The starting design was a 72-residue minibinder set against a pathogenesis-related class 10 protein from Hypericum. All structures and binding changes described here are a computational model's predictions, not experimental observations.

Target sequence: MSVYSVRQDYTSKVKAHRLFTALVPERHVVLLKVLPQNFKSIEIVQGDGGVGTIKRTNFSDDFPYRYMVYRIDEMDKENLYGKCTYFEGDGLDKYGAETMVYEIKFEETNQGSRGYEIIHYHPKPGCEVKKDQVGVAINLFNKVEEYLLANPDIYA

Starting binder sequence: MELVKKIKEDDYIIEVYKVRKEGEEVLEVVMLYEDESGKPRRAQVDFDADKDIEEAVKEALQLFLLVLFFLI

Predicted structure:
């Protein structure tokens, strides 16, 4: 079974700890603030918000898919690193995916930050990668970056 | 690391490398582009070293859409 690992690198003038806070531990709050038209709710299904917590994201009615369920695998404030596994949702069915594992890493630089996102796409057994163009053309990182640039005291 | 193909398009550049990672050679497909803010970005995906390069580029471009439009 093939696993496809797609990595995207970034640089930003925003300091890494601000991006980490907004995109990892505070993600559920920030998404509803910066993309309220795309998210209906984000609910804790199980856990206390830390590692092992299972969350359900419910998207707006006009979103290409209705929900995703994920588990928080790692949340490392010291190394500015987060990891979660999406294991249920009609978005996974649409892509023919058994799971998608998401990693995000941030590093401080003299001029702000740099880092990466990795999506590990695990196809369902016996399925080829389904490459339909069904996503919304929204880059979450860019929306969060814009928000933090416009609000320099948030997570400072 | 060995560059084995470069494709220049209007909005992005594709570079294909043969790279050794953890003792194994892989075919690394890289896309260099500007995001909607005009900032340079780099995306990559790896394939088995014996994969046909043209097929790797085609598959990589479709997989890059997954990353660019993935909303969690």
């Amino acid at each position: 079974m093939s696993v496809y690992s797609v990595r995207q690198d970034y640089t930003s003038k925003v300091k890494a700890h601000r991006l980490f806070t907004a995109l990892v531990p505070e993600r559920h709050v920030v998404l509803l603030k910066v993309l309220p038209q795309n998210f209906k709710s984000i609910e804790i299904v199980q856990g206390d918000g830390g590692v092992g917590t299972i969350k359900r994201t419910n998207f707006s009615d006009d979103f290409p898919y209705r929900y995703m369920v994920y588990r928080i695998d790692e949340m490392d404030k010291e190394n500015l690193y987060g990891k979660c596994t999406y294991f249920e949702g009609d978005g996974l069915d649409k892509y023919g995916a058994e799971t998608m594992v998401y990693e995000i890493k941030f590093e401080e630089t003299n001029q702000g930050s740099r880092g990466y996102e990795i999506i590990h796409y695990h196809p369902k057994p016996g399925c080829e990668v389904k490459k339909d163009q069904v996503g919304v053309a929204i880059n979450l990182f860019n929306k969060v970056e814009e928000y933090l640039l416009a609000n320099p005291d948030i997570y400072a | 690391m060995e560059l084995v193909k470069k494709i220049k398009e209007d909005d992005y550049i594709i570079e294909v490398y043969k790279v050794r990672k953890e003792g194994e050679e892989v075919l690394e497909v890289v896309m260099l582009y500007e995001d909607e803010s005009g900032k340079p970005r780099r995306a990559q995906v790896d394939f088995d070293a014996d994969k046909d390069i043209e097929e790797a580029v085609k598959e990589a471009l479709q997989l890059f859409l997954l990353v660019l439009f993935f909303l969690i």

The binder's fourth strand paired with a target strand through backbone hydrogen bonds, from Arg42 to target Asp9 and from Gln44 to target Arg7. Its helix laid Leu63, Leu66 and Val67 against a largely hydrophobic surface that included target Val6, Met100 and Tyr121. In its tail, Phe70 reached target Tyr86, and Leu71 reached target Phe39 and Phe63.

## Step 1: Lys39His + Val67Trp

The predicted binding outlook for Lys39His + Val67Trp was likely negative against the starting design, which was kept. Lys39 had formed a salt bridge with target Glu145 and a hydrogen bond to the target's Thr11 backbone; the shorter, mostly neutral histidine made neither. Trp67 added target Arg7 to valine's partners, but the binder shifted. Either lost charge or added bulk could have been responsible.

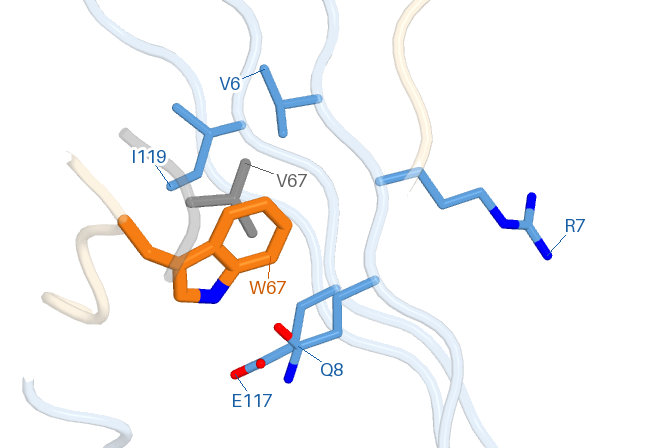
Val67Trp near target Val6, Arg7 and Gln8, with the old side chain gray, the new one orange and target residues blue. Dashes in these pictures mark polar contacts in a single prediction; the text follows the consensus of the predictions, so the two can differ.

## Step 2: Val45Ala + Leu68Arg

Carrying Val45Ala + Leu68Arg, the binder formed a far weaker predicted interaction than the starting design, and the pair was dropped. Val45 had rested on target Val6, while Leu68 had only grazed target Gln8, Ile138 and Asn139. The variant could not be placed reliably. Trimming a hydrophobic contact and bringing a charge into the hydrophobic tail were both plausible costs.

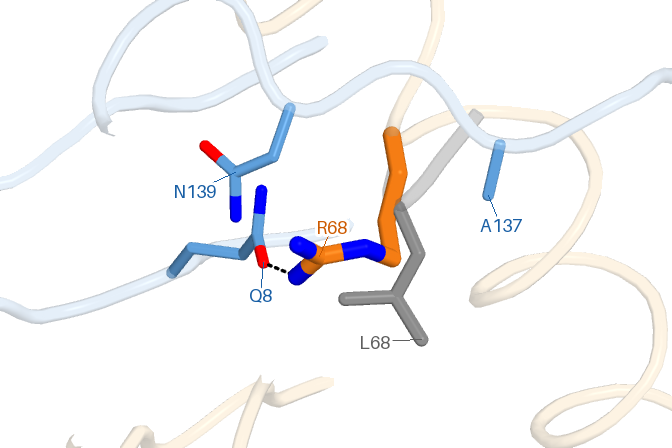
Leu68Arg with target Gln8, Ala137 and Asn139.

## Step 3: Lys39Arg + Gln62Thr

Lys39Arg + Gln62Thr was a predicted gain for binding and became the best design so far. Arg39 preserved lysine's links to target Thr11 and Glu145, and its guanidinium group is well suited to pairing with a carboxylate. On the helix, Thr62 kept glutamine's contact with target Lys131 and added Val129. Binder Arg41 also moved from target Gln8 and Asp9 toward Phe141. Neither substitution could be credited alone.

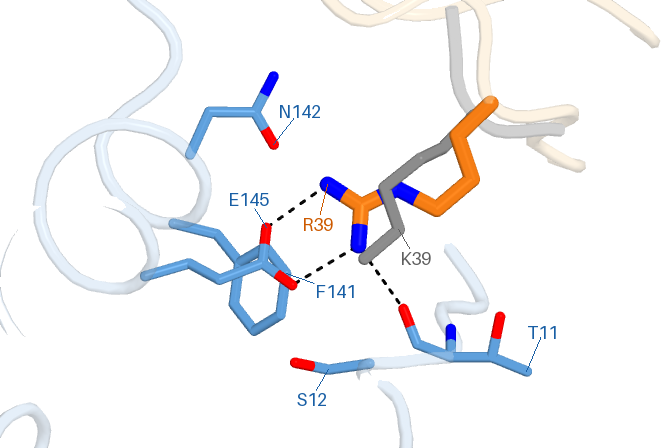
Lys39Arg with target Thr11, Asn142 and Glu145.

## Step 4: Arg41Met + Phe69Tyr

For Arg41Met + Phe69Tyr, the computed binding outlook was likely neutral, so the best design so far stood. Met41 lay against target Gln8, giving up arginine's contacts with target Tyr10 and Phe141 and its hydrogen bond to Asn142. Binder Arg39 picked up a bond to that asparagine, perhaps compensating. In the tail, Tyr69 kept target Ala137 but lost Ile138.

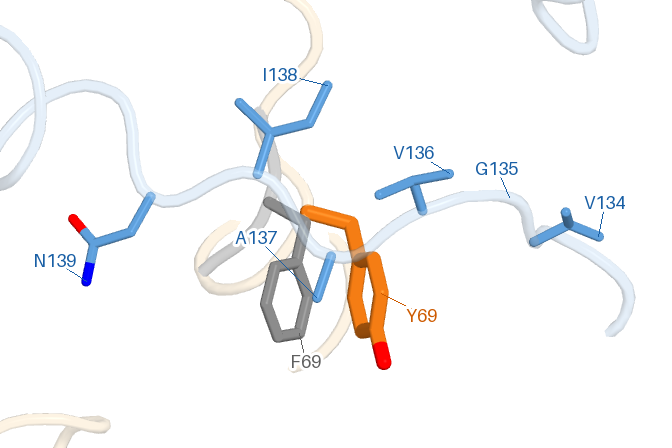
Phe69Tyr beside the target loop from Val134 to Asn139.

## Step 5: Ala43Lys + Gln44Lys

With Ala43Lys + Gln44Lys, the modelled interaction was far weaker than that of the best design so far, and the pair was discarded. Ala43 had lightly touched target Arg7 and Gln8, and Gln44 had paired with the backbone of that arginine. No dependable arrangement emerged for the variant. Two lysines so near target Arg7 may have caused repulsion or crowded the paired strands.

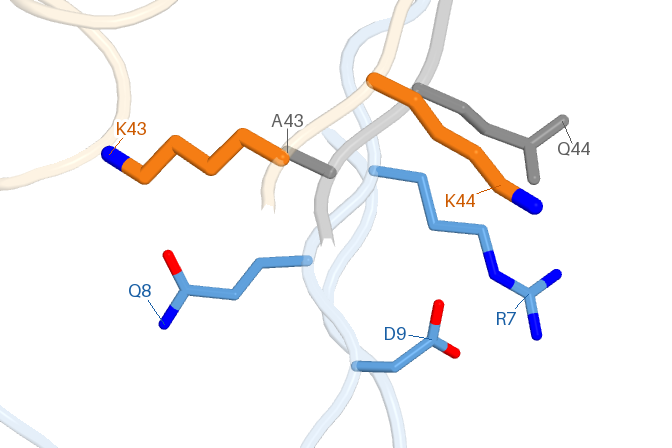
Ala43Lys + Gln44Lys with target Arg7, Gln8 and Asp9.

## Step 6: Thr62Asp + Phe64Met

Thr62Asp + Phe64Met was a large predicted loss for binding and was not kept. Asp62 retained target Lys131 but lost Val129, and Met64 scarcely reached target Val6, where phenylalanine had packed. The binder shifted, bringing its Arg42 close to the like charge of target Arg7. Thinner packing at both helix positions may have allowed that movement.

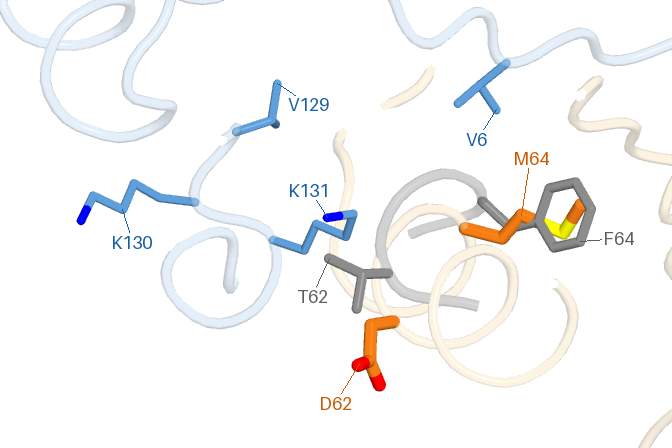
Thr62Asp + Phe64Met with target Val6, Val129 and Lys131.

## Step 7: Glu36Gln + Arg41Lys

The modelled binding outlook for Glu36Gln + Arg41Lys was likely negative, and neither was retained. Loop residue 36, previously at the fringe of the interface, gained a hydrogen bond to the target's Ala137 backbone. Lys41, however, only brushed target Tyr10, Phe141 and Asn142, which arginine had engaged, and binder Arg39 lost its bond to target Thr11. Positive charge alone did not reproduce arginine's contacts.

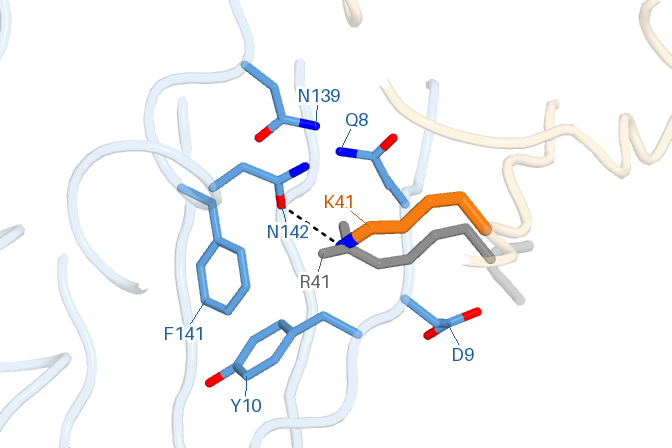
Arg41Lys with target Tyr10, Phe141 and Asn142.

## Step 8: Glu59Leu + Thr62Asn

Carrying Glu59Leu + Thr62Asn, the binder formed a stronger predicted interaction than the best design so far and replaced it. On the helix, Glu59 had sat near another negative charge, target Glu128. Leucine removed that pairing and packed against target Tyr4, while Asn62 kept threonine's contacts with target Val129 and Lys131. Trading repulsion for hydrophobic contact was a likely explanation, although Glu59Leu was never tested alone.

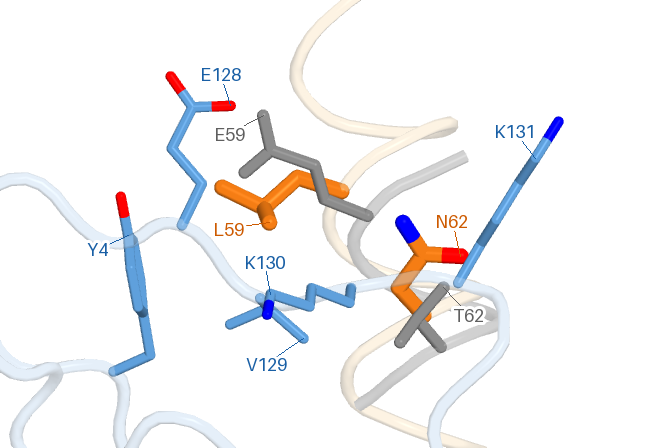
Glu59Leu + Thr62Asn with target Tyr4, Glu128, Val129 and Lys131.

## Step 9: Phe47Pro + Leu66Asp

Phe47Pro + Leu66Asp was a large computed loss for binding and was set aside. Phe47 had lain against target Tyr4, and Leu66 among target Tyr95, Met100 and Tyr121. The new complex was too uncertain for its contacts to be read. Proline may have distorted the strand while removing an aromatic contact, and aspartate would be costly to bury among those side chains.

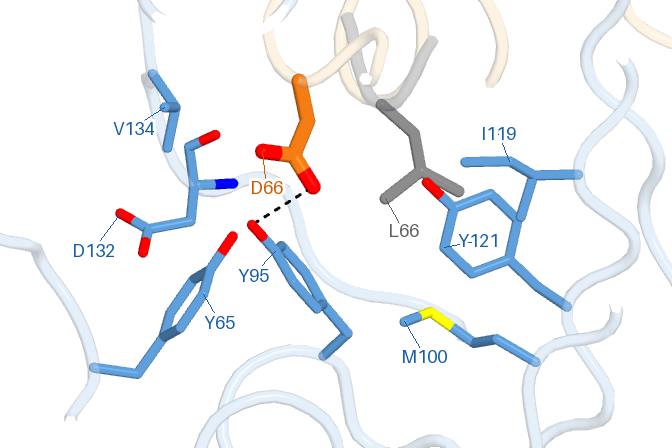
Leu66Asp with target Tyr95, Met100 and Tyr121.

## Step 10: Arg42Lys + Ala43Gly

Arg42Lys + Ala43Gly had a likely negative outlook for predicted binding, leaving the best design so far unchanged. Lys42 held the backbone pairing with target Asp9 but lost arginine's salt bridge to it. Gly43, like alanine, made only glancing contact with target Arg7 and Gln8. The missing salt bridge, a strand loosened by glycine, or both could explain the decline.

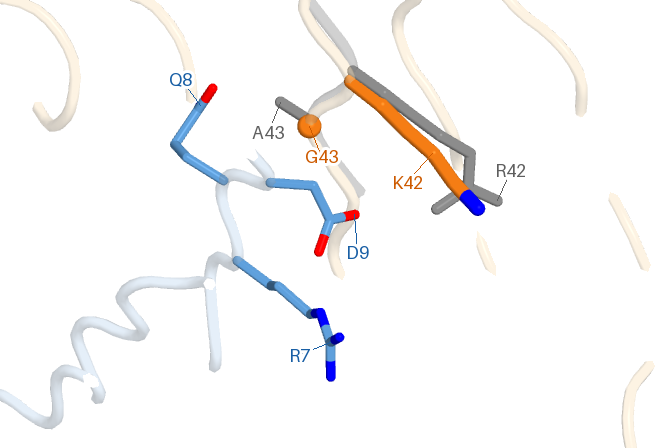
Arg42Lys + Ala43Gly with target Arg7, Gln8 and Asp9.

## Step 11: Val45Gln + Leu63Met

With Val45Gln + Leu63Met, the binder was expected to interact far more weakly than the best design so far, which stayed. Val45 and Leu63 had shared target Val6, and Leu63 had also met target Tyr4, Tyr121 and Val129. No trustworthy placement was found afterward. A polar glutamine and a more flexible methionine may have fitted this hydrophobic cluster poorly.

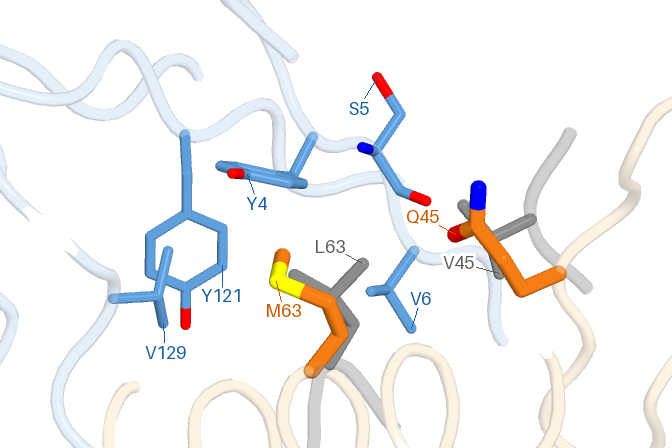
Val45Gln + Leu63Met with target Tyr4, Val6, Tyr121 and Val129.

## Step 12: Gln44Ser + Asp50Ser

Gln44Ser + Asp50Ser was a modelled gain for binding, and both were carried forward. Ser44 kept the backbone bond to target Arg7 without glutamine's side-chain packing, while loop position 50 had no persistent target contact in either form. Elsewhere, binder Val67, Phe69 and Phe70 gained target Met100, Asn139 and Tyr95, respectively, but other contacts disappeared. These exchanges did not clearly explain the improvement.

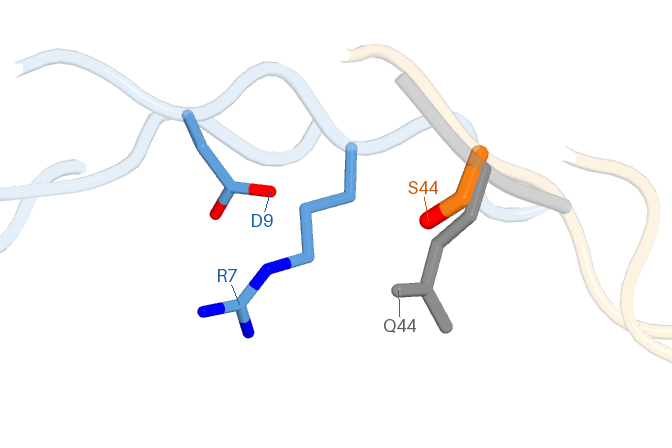
Gln44Ser with target Arg7 and Asp9.

## Step 13: Pro40Asp + Leu71Asn

The predicted binding outlook for Pro40Asp + Leu71Asn was likely neutral, and the pair was not adopted. Neither residue at position 40 steadily engaged the target. Leu71 had contacted target Phe39, Phe63 and Leu140, with its backbone bonded to target Tyr65. Asn71 instead lay against target Tyr102 and bonded through its backbone to target Arg27, suggesting that the tail had found a comparable alternative position.

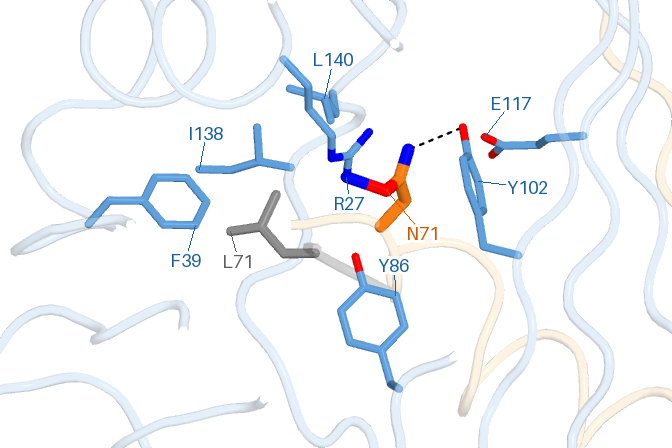
Leu71Asn with target Arg27, Phe39, Tyr102 and Leu140.

## Step 14: Ala43Ser + Asp48Pro

Carrying Ala43Ser + Asp48Pro, the binder formed a weaker computed interaction than the best design so far, so both were dropped. Ser43 turned alanine's faint contact with target Gln8 into a hydrogen bond, while loop position 48 remained without a steady partner. However, binder Leu59, Val67 and Leu68 lost target Val129, Met100 and Gln8, respectively, as other contacts formed. Proline's rigidity or the cost of desolvating serine may have outweighed the new bond.

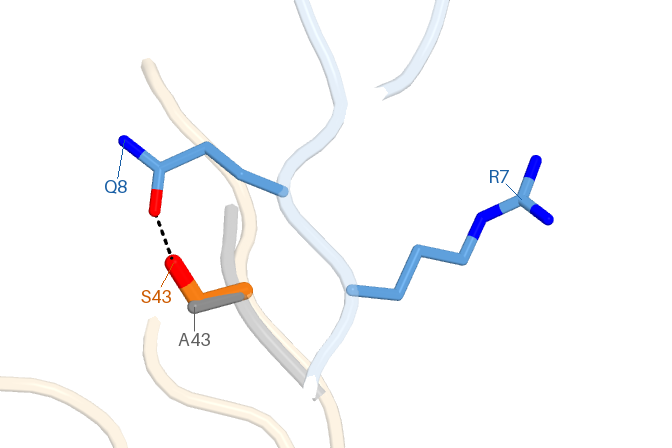
Ala43Ser with target Arg7 and Gln8.

## Step 15: Val45Pro + Phe69His

Val45Pro + Phe69His was a large predicted loss for binding and went no further. Val45 had contacted target Val6, and Phe69 target Ile138 and Asn139; where their replacements sat was unresolved. Proline lacks a backbone amide hydrogen and may have disrupted the strand, while histidine offered the target loop a more polar ring.

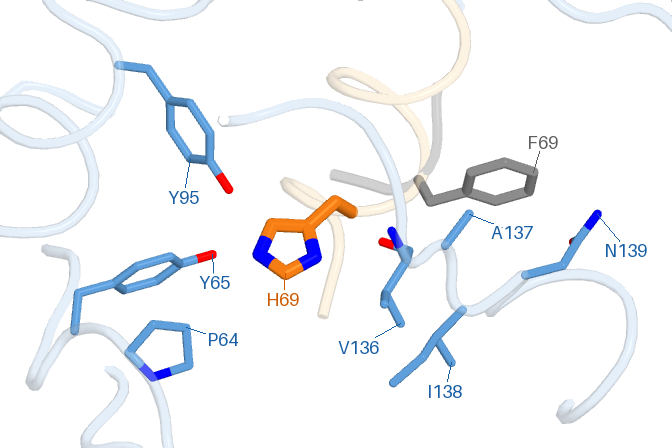
Phe69His with target Ala137, Ile138 and Asn139.

## Step 16: Arg39Trp + Leu71Glu

For Arg39Trp + Leu71Glu, the computed binding outlook was strongly negative, and the pair was rejected. Trp39 lost the salt bridge to target Glu145 and found no lasting partner. Glu71 lay against target Phe63 and Ile138, giving up target Phe39, Leu140 and the bond to Tyr65. Since asparagine had been tolerated at position 71, any penalty there probably reflected charge or fit more than polarity.

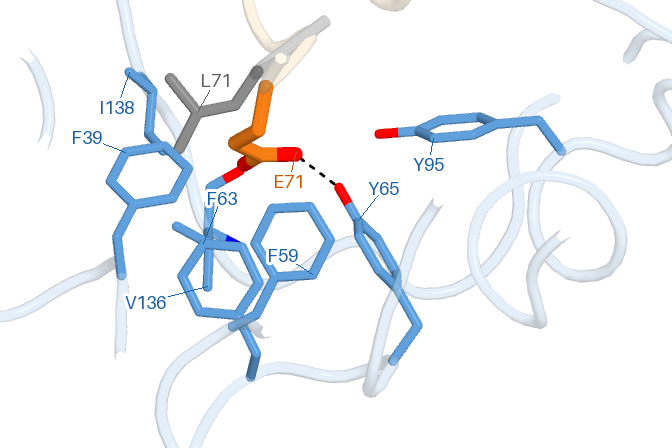
Leu71Glu with target Phe39, Phe63, Tyr65 and Ile138.

## Step 17: Glu36Thr + Arg41Lys

With Glu36Thr + Arg41Lys, the predicted interaction was far weaker than that of the best design so far, which was retained. Thr36, like glutamate, only skimmed target Asn142. Lys41 again lost arginine's packing against target Tyr10 and its hydrogen bond to Asn142. The repetition cast suspicion on lysine, but position 36 had changed both times, and the Met41 variant had lost those contacts without a net penalty.

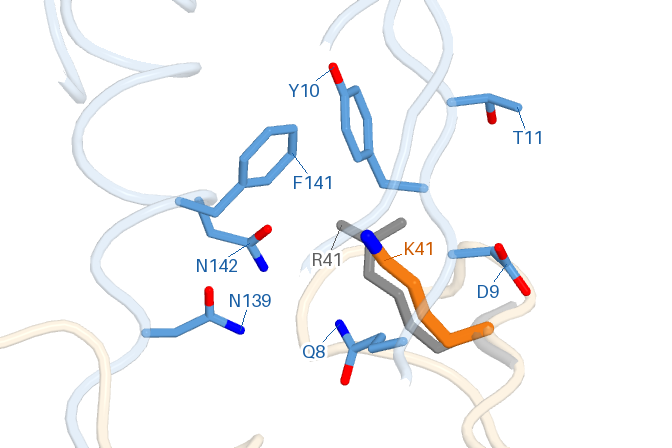
Arg41Lys with target Gln8, Tyr10, Phe141 and Asn142.

## Step 18: Arg42Val + Phe69Leu

Arg42Val + Phe69Leu was a large modelled loss for binding and was not kept. Val42 preserved the backbone pairing with target Asp9 but could not form the salt bridge. Leu69 met target Val134 and Ala137 instead of Ile138 and Asn139, and binder Leu71 lost target Phe39 and Tyr65. The missing charge pair and the rearranged tail may both have contributed.

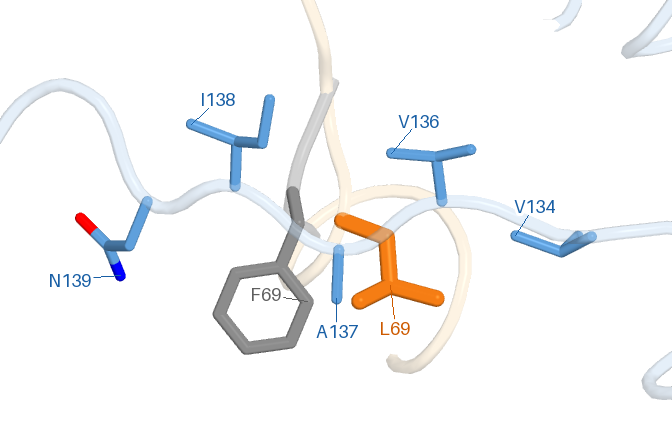
Phe69Leu with target Val134, Ala137, Ile138 and Asn139.

## The resulting design

The overall best design came from step 12 and was predicted to bind far better than the start. It carried Lys39Arg + Gln44Ser + Asp50Ser + Glu59Leu + Gln62Asn, and its interface was modelled with confidence.

Final binder sequence: MELVKKIKEDDYIIEVYKVRKEGEEVLEVVMLYEDESGRPRRASVDFDASKDIEEAVKLALNLFLLVLFFLI

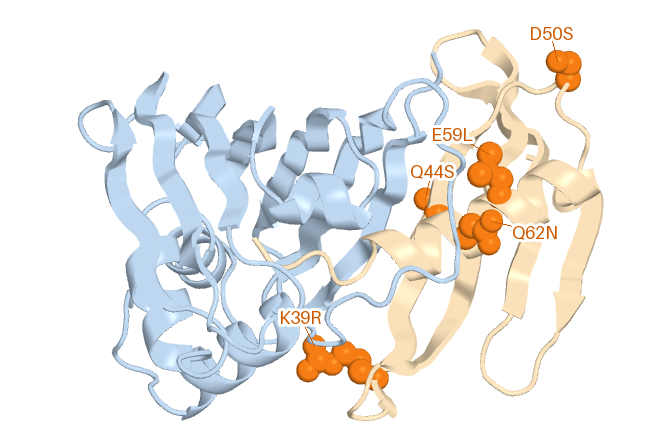
The final complex, with the target pale blue, the binder pale orange and side chains that differ from the start as orange spheres.

The predictions favored a binder strand paired with target Asp9 and Arg7 through positions 42 and 44, with serine sufficient at 44 and alanine kept at 43. They favored arginine at 39 for target Glu145, at 42 for target Asp9, and at 41 for target Tyr10 and Asn142, although methionine was tolerated at 41 in one pair.

Around target Tyr4, Val6, Met100 and Tyr121, they favored hydrophobic binder residues: Val45, Phe47, Leu59, Leu63, Phe64, Leu66 and Val67. A small, neutral polar residue suited binder position 62. In the tail, Phe69 met the target loop and Phe70, never varied, sat among aromatic and other hydrophobic side chains, while position 71 accepted leucine or asparagine.

Because substitutions came in pairs, the cautions remained inferences. The predictions argued against proline in or just after the pairing strand, lysines beside target Arg7, an acid near target Glu128, charges at binder positions 66, 68 and 71, and giving up either salt bridge.